# Minibinder replacements against a Paenibacillus immunity protein

The target was immunity protein 22 of a polymorphic toxin system from Paenibacillus, possibly a single domain of it.

Target sequence: MEKRGYASLWTGRVQSQAQLEELLHIAYTEDGDSLPSPFAAYFAIEDYDDDFREAEFREEGCRNLDELLDGFSYADVLLPRFRDRFQGRSFADVNAVILLYDFDYAGTIREAVGTQDVLRFEGSVSYADDGSRF

Starting minibinder: NRNPDRYIDEAFARRLARKLAKIGEEHLAKDPGMSPEELRGILERVAAKRIAKRRRRVRRYRASQQ

The predicted pose of the binder on its target:
């Protein structure tokens, strides 16, 4: 779960930018507590810091890992490390990307299928040089 | 590029302020009759919990470097 220097990657197929935003939306109670977003609920993630999240909807989809990670803060570090993991993986059906930083997903749920969306956990890699290990 | 903020600083405060504004709009949309005092109380509790969470994260990070 929370783990300094690790990044966890999800991909998915969603209907729109607005739907992705709804999947990631964290509501707050009158007592100030956060409620898990639908994304977090899908993967049984109790809590994460949404300041350490990046996400992108790609209206035209993605053809490969390079396009998948393009524009994210640590793309240069993430790309080679995920490429070693994803030999031959196709991302042709993917139009959504979610990264959680300083987070190492340890759950057993790899894929969540909703009525109008599909999200898949792709893996975790270290991404930070000076803070990558404890 | 983007650099996720790990500490309580000016960037964290600006993001928190934007988040609180949106949270306030969401609560008011569900209860348009909510008093300004009630809304302020909710936002203060949200802010306090987010700040406390970030302080715990920073403390854990600093402890792991020693």

All structures and effects described here are model predictions, unverified by experiment.

## Around the target's Tyr28 loop and Arg4

The first mutant, with asparagine in place of the binder's Arg45 and methionine in place of Val46, showed a large loss in predicted affinity. Arg45 had hydrogen-bonded to the backbone of the target's Glu30 and lain against Asp31, while Val46 had rested on its Tyr28 and Gly32. The mutant could not be placed reliably, and either replacement could have been responsible. The starting sequence remained the working design.

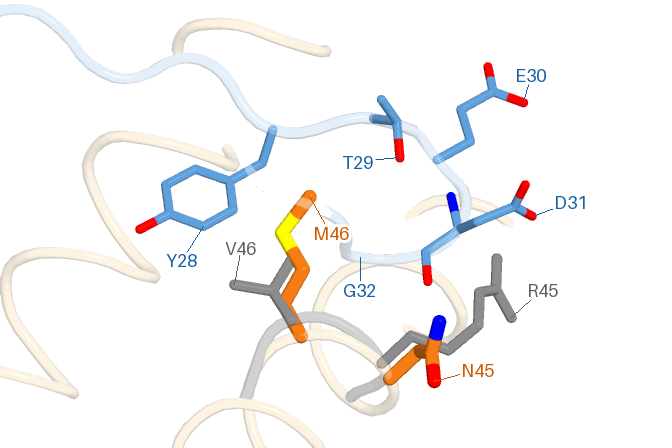
Asparagine 45 and methionine 46 overlaid on the earlier pose near target residues Tyr28 to Gly32, with old side chains gray, new ones orange and target residues blue. The close-ups each come from a single predicted structure, whose polar contacts are dashed; the text counts only contacts that most of the models share.

Proline in place of Arg6, with tryptophan in place of Tyr61, rendered the binder less potent in the model. Arg6 had only grazed the target's Arg4, and proline made no lasting contact. Tryptophan lay on Arg4 as tyrosine had and added a hydrogen bond to the target's Asp130 backbone. However, the binder's Arg54 lost its salt bridges to the target's Asp49 and Asp51, which may have outweighed that addition.

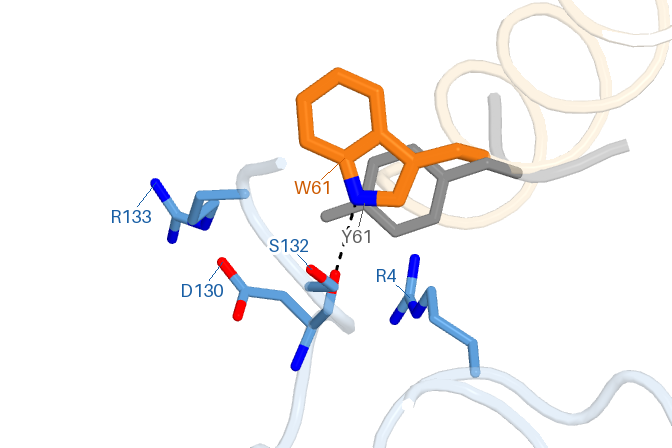
Tryptophan in place of Tyr61, with the target's Arg4, Asp130, Ser132 and Arg133.

Relative to the working design, a mutant with phenylalanine in place of Pro4 and asparagine in place of Phe12 was predicted to bind worse. Neither residue at position 4 held onto the target, and asparagine lost only a glancing contact with the target's Asp51. These contacts hardly explained the result, though asparagine, a poor helix former, might have unsettled the first helix.

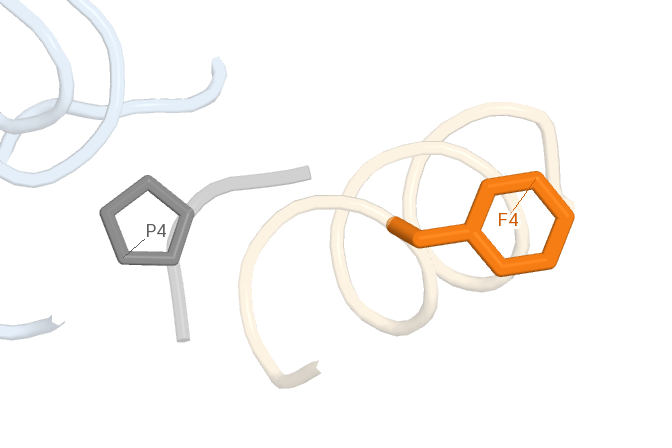
Phenylalanine in place of Pro4, with the old binder overlaid on the new pose and no target residue near enough to draw.

Glutamine in place of Ile23 was predicted to be a strongly affinity-reducing change. Isoleucine, on the first helix, had packed against the target's Tyr28, and the glutamine mutant had no dependable pose. The aromatic ring apparently needed a hydrophobic partner, which a polar amide would imitate poorly.

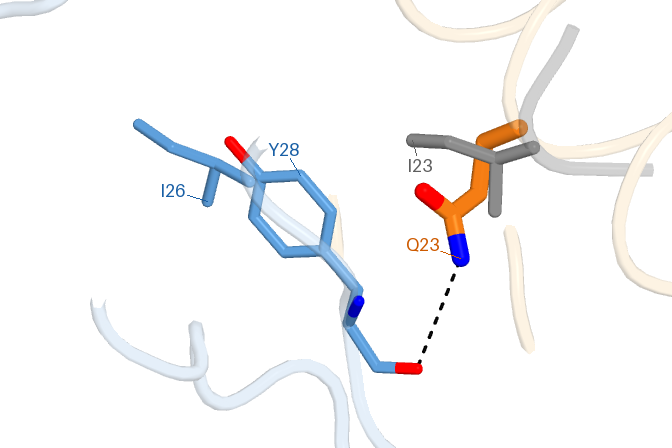
Glutamine in place of Ile23, with the target's Ile26 and Tyr28.

The mutant with tyrosine in place of Gln65 showed essentially no change in computed affinity. Near the end of the second helix, glutamine had just brushed the target's Arg4. Tyrosine hydrogen-bonded to it and lay against both Arg4 and the target's Ser132, but these peripheral additions brought no clear benefit and the replacement was not kept.

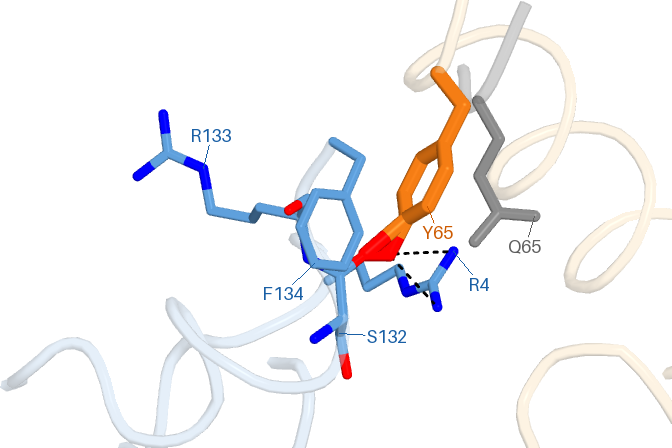
Tyrosine in place of Gln65, with the target's Arg4, Ser132, Arg133 and Phe134.

## The second helix and the target's acidic surface

Glutamate in place of Arg57, with phenylalanine in place of Arg60, lowered the binder's predicted potency. Both arginines had paired with the target's Glu2, and Arg57 had also engaged its Phe52 and Asp102. Glutamate found the target's Arg133 but put negative charge beside Glu2, while phenylalanine made no stable contact. The pose shifted, and the binder's Arg50 lost its bonds to the target's Tyr28, Asp50 and Asp51. Charge reversal was a plausible, though not isolated, cause.

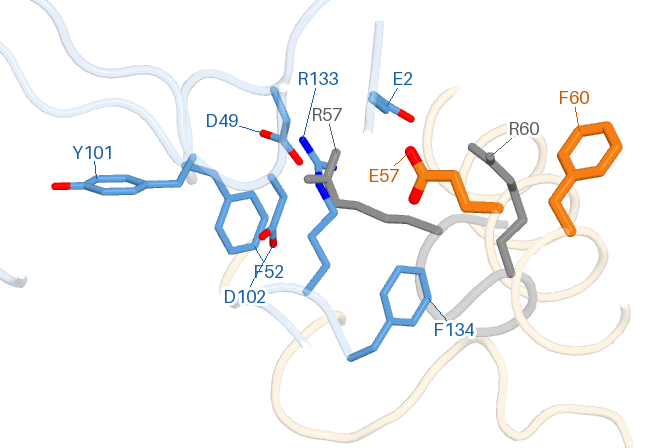
Glutamate 57 and phenylalanine 60, with target residues including Glu2, Phe52, Asp102 and Arg133.

With histidine in place of Ile42 and glutamine in place of Arg50, the mutant was expected to bind far worse than the working design. Ile42 had leaned on the target's Glu30. Arg50 had packed against and hydrogen-bonded to the target's Tyr28 while forming salt bridges with its Asp49, Asp50 and Asp51, which neutral glutamine could not reproduce. No trustworthy pose emerged to help divide the blame.

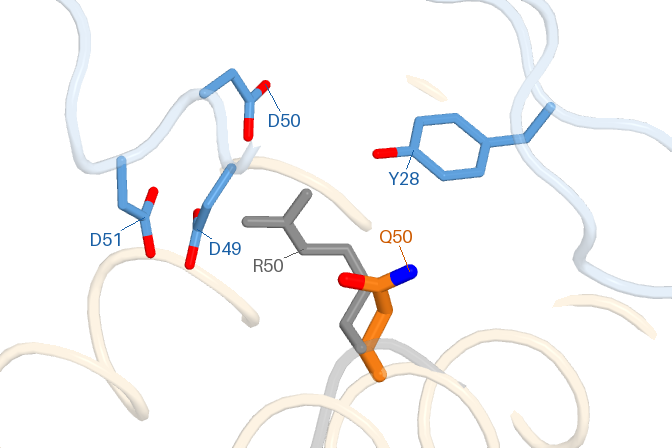
Glutamine in place of Arg50, overlaid on the earlier pose with the target's Tyr28, Asp49, Asp50 and Asp51.

Isoleucine in place of Val46 sharply reduced affinity in the model. Like valine, it touched the target's Tyr28 and Gly32. Farther along the helix, Arg54 lost the target's Asp49 and Asp51, while Arg57 picked up Asp49. The local contacts did not explain so large a loss, but even one extra carbon may have disturbed how the helix sat.

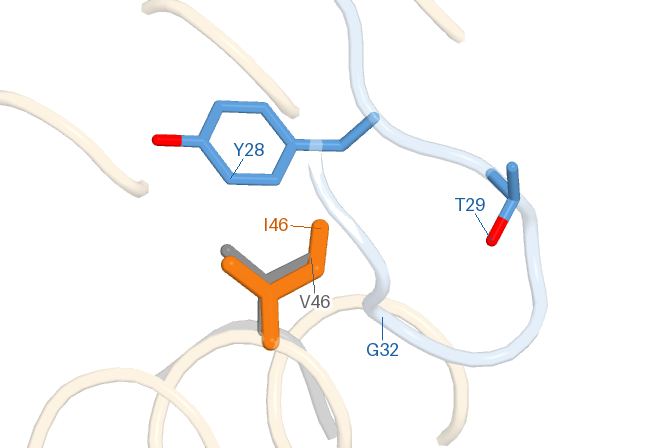
Isoleucine in place of Val46, with the target's Tyr28, Thr29 and Gly32.

The mutant with lysine in place of Ile42 also had a large loss in predicted affinity. Isoleucine had packed against the target's Glu30, and although lysine offered a complementary charge, the complex could not be modelled with confidence. Together with the earlier histidine mutant, this suggested that position 42 needed hydrophobic packing, even beside an acid.

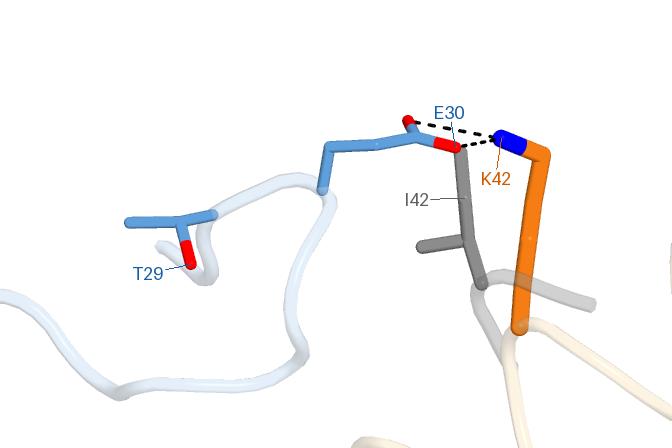
Lysine in place of Ile42, with the target's Thr29 and Glu30.

## Both helices along target residues 28 to 51

Phenylalanine in place of His27 rendered the binder more potent in the model. Histidine, on the first helix, had hydrogen-bonded to the backbone of the target's Tyr28 and touched Glu30. Phenylalanine gave up that bond but lay across Tyr28, Thr29 and Glu30. Broader nonpolar coverage of the loop seemed worth more than the hydrogen bond, and this mutant became the working design.

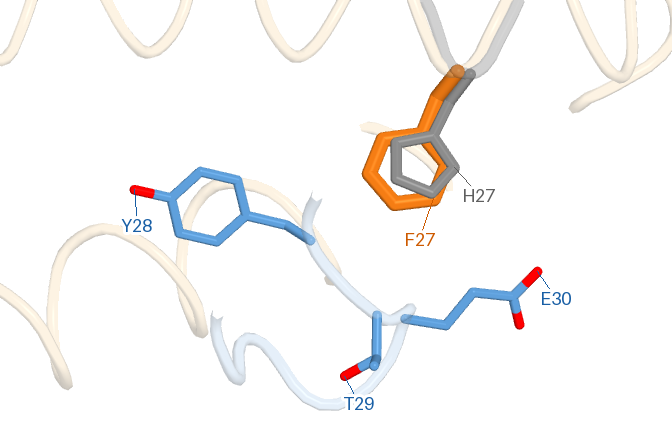
Phenylalanine in place of His27, with the target's Tyr28, Thr29 and Glu30.

Relative to that new working design, the mutant with phenylalanine in place of Lys53 was predicted to bind much worse. Lysine's salt bridge with the target's Asp47 gave way to a ring resting on its Asp49, and the binder's Arg50 lost its bonds to the target's Tyr28, Asp50 and Asp51. An uncharged ring appeared poorly suited to this cluster of carboxylates.

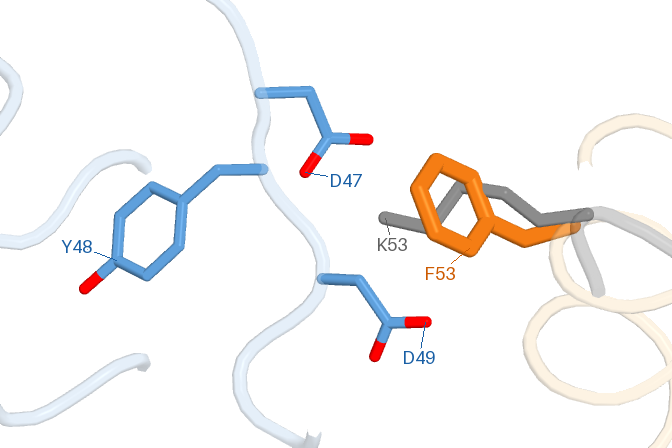
Phenylalanine in place of Lys53, with the target's Asp47, Tyr48 and Asp49.

Leucine in place of Val46 was computed to be a strongly affinity-reducing change. It kept valine's contact with the target's Tyr28 but lost Gly32. The binder's Arg50 and Arg54 both let go of the target's Asp49, which Arg57 took up, and Arg54 also lost Asp51. Every larger residue tried at position 46 had now appeared in a much poorer mutant, suggesting a tight space.

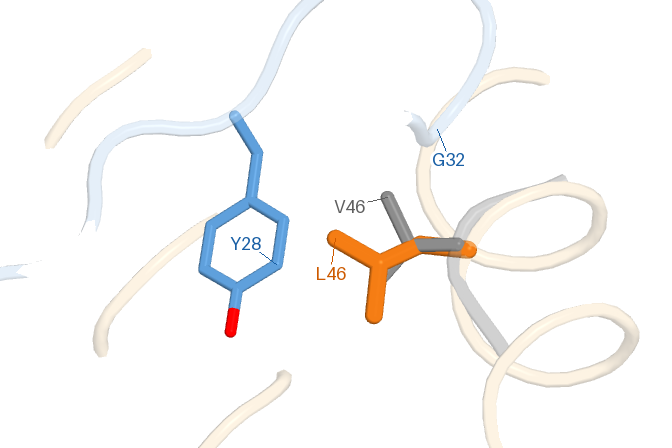
Leucine in place of Val46, with the target's Tyr28 and Gly32.

## The binder's N-terminal loop and charged positions

The mutant with glutamine in place of Arg2 showed no real change in predicted affinity. Arginine had only skimmed the target's Arg4 and Phe52, so little was at stake when glutamine lost touch. Salt bridges along the second helix rearranged without evident net effect, and the working design kept Arg2.

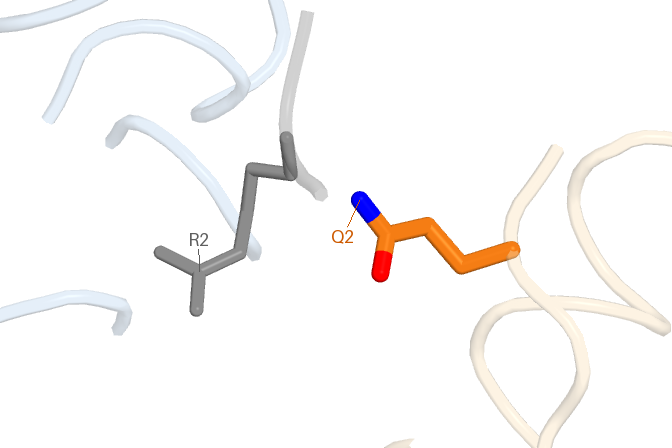
Glutamine in place of Arg2, with the old binder overlaid on the new pose and no target residue within drawing range.

Proline in place of Asn1, with lysine in place of Glu38, raised the binder's predicted potency. Position 1 had no persistent target contact before or after. On the second helix, Glu38 had sat close to the target's Glu30, and lysine turned that like-charge pairing into a salt bridge. This was the likelier explanation, although neither replacement was tested alone. Both entered the working design.

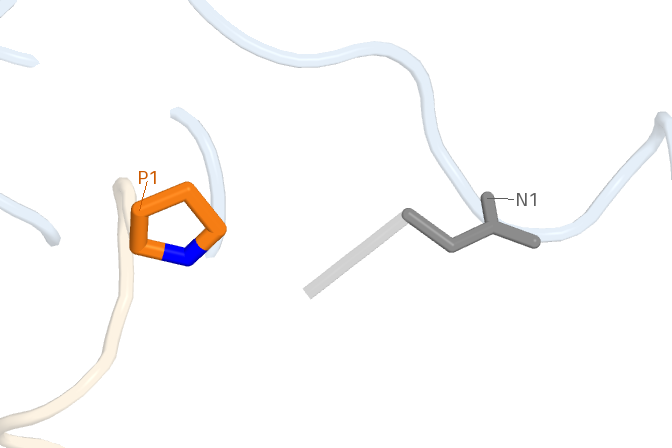
Proline in place of Asn1, with the old binder overlaid on the new pose and no target residue close enough to show.

With phenylalanine in place of Asp5 and aspartate in place of Arg60, the mutant was expected to bind about as well as the updated working design. Position 5 lay against the target's Phe52 either way. Aspartate exchanged a salt bridge with the target's Glu2 for like-charge proximity, but the binder's Arg56 paired with Glu2 instead, perhaps compensating. Neither replacement was kept.

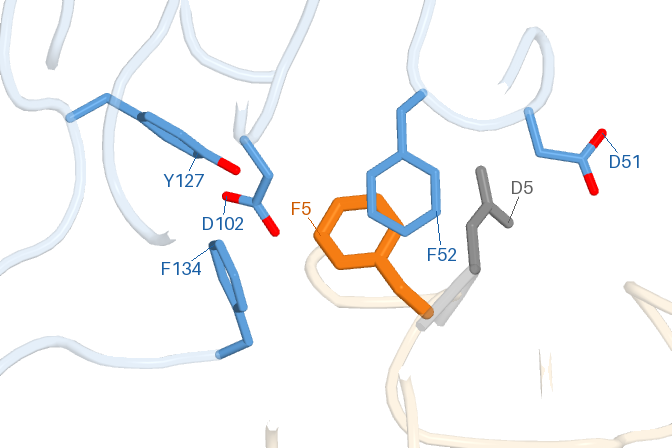
Phenylalanine in place of Asp5, with target residues including Phe52, Asp102 and Tyr127.

Methionine in place of Arg2, with tyrosine in place of Arg15, greatly reduced modelled affinity. In this working design, Arg2 engaged the target's Tyr74 and paired with its Asp76, contacts that methionine lost. Tyrosine lay against the target's Asp51 without Arg15's salt bridge, and the binder's Lys19 also lost Asp51. The earlier harmless replacement of Arg2 pointed toward Arg15, but Arg2 had been less engaged then, so both may have mattered.

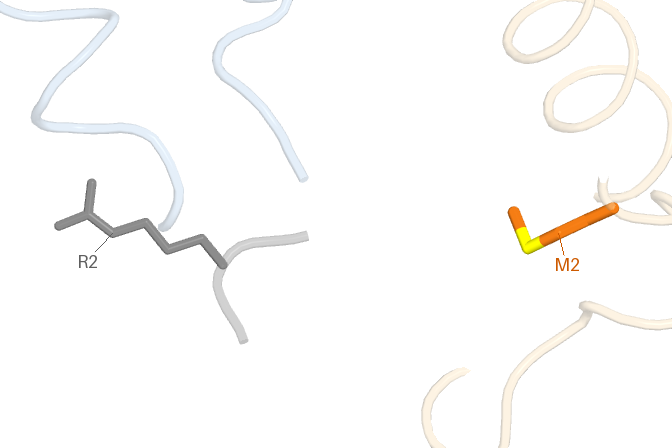
Methionine in place of Arg2, with the old binder overlaid on the new pose and no target residue near enough to draw.

The mutant with asparagine in place of Lys19 and tyrosine in place of Arg60 lost predicted affinity. Lysine had bridged to the target's Asp50 and Asp51, whereas asparagine made no steady contact. Tyrosine gave up the salt bridge to the target's Glu2 and merely grazed Glu2, Lys3 and Arg4. Since one earlier mutant had tolerated losing Arg60, Lys19 seemed the likelier source of the decline.

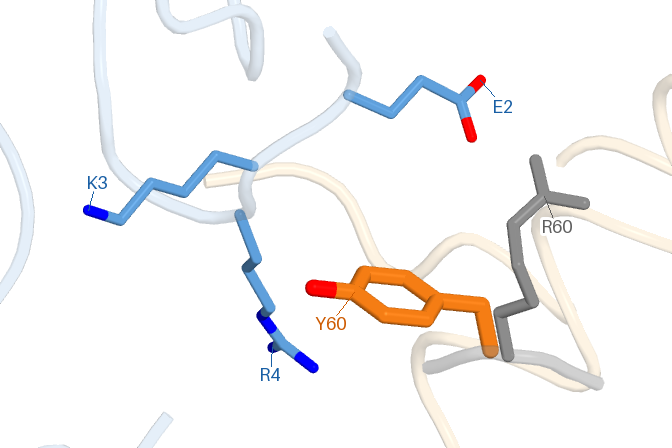
Tyrosine in place of Arg60, with the target's Glu2, Lys3 and Arg4.

Glutamate in place of Arg50, with serine in place of Lys53, rendered the binder less potent in the model. Glutamate preserved the hydrogen bond to the target's Tyr28, but lost the salt bridges to Asp49 and Asp50 and set its negative charge near Asp50. Serine lost lysine's link to the target's Asp47. The binder's Phe27 also came off Tyr28. Both replacements plausibly weakened attraction to the acidic patch.

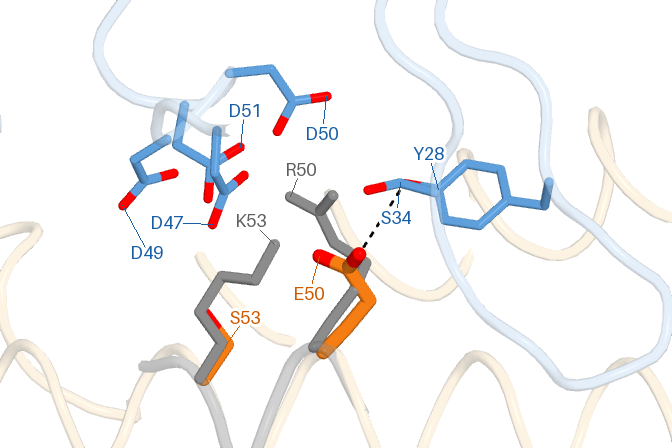
Glutamate 50 and serine 53, with target residues including Tyr28, Asp47, Asp49 and Asp50.

Relative to the working design, the mutant with histidine in place of Lys38 was predicted to bind about the same. A hydrogen bond to the target's Glu30 replaced the salt bridge, hinting that avoiding repulsion mattered more here than a full positive charge. Lysine stayed.

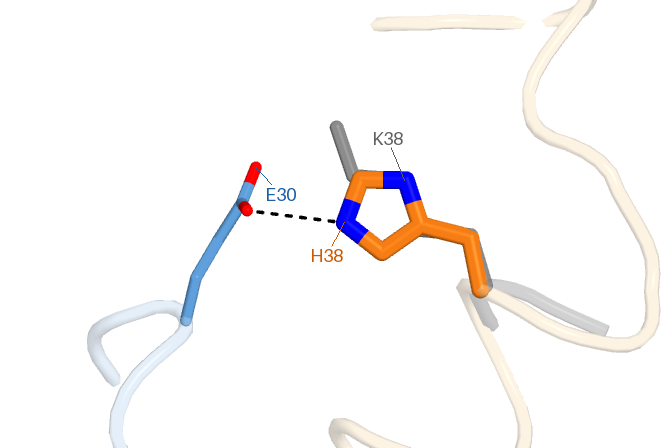
Histidine in place of Lys38, with the target's Glu30.

## The whole interface

The best design carried proline in place of Asn1, phenylalanine in place of His27 and lysine in place of Glu38. It was predicted to bind far better than the start, with a confidently modelled interface.

Final sequence: PRNPDRYIDEAFARRLARKLAKIGEEFLAKDPGMSPEKLRGILERVAAKRIAKRRRRVRRYRASQQ

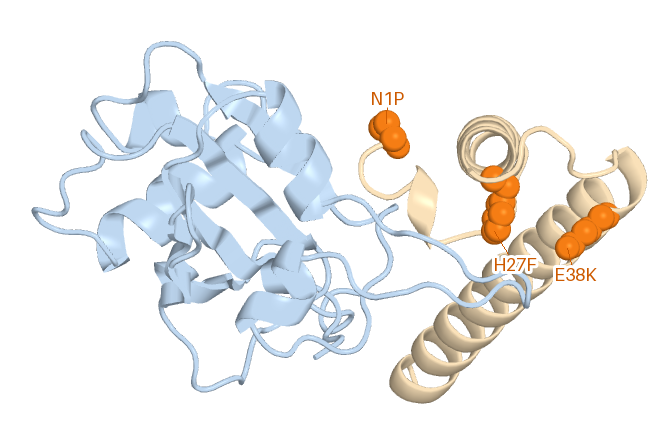
The final complex, with the target pale blue, the binder pale orange and side chains differing from the start as orange spheres.

The predictions favored close hydrophobic packing on the target's Tyr28 to Gly32 loop, supplied by the binder's Ile23, Phe27, Ile42 and Val46. Polar residues at 23 or 42 and larger ones at 46 were disfavored. Beside the target's Glu30, position 38 did well with lysine or histidine, and an acid seemed best avoided.

Around that core, the predictions favored long, positive side chains. The binder's Arg15, Lys19, Arg50, Lys53 and Arg54 faced the target's Asp47 and Asp49 to Asp51, Arg45 and Lys49 held its Glu30 to Asp33 stretch, and Arg57 reached its Glu2. Mutants that neutralized or reversed any of these fared worse, though mostly as paired replacements, and Lys49 and Arg54 were never replaced. Arg60 appeared more dispensable, and added aromatic contacts near the binder's C-terminus offered no predicted gain.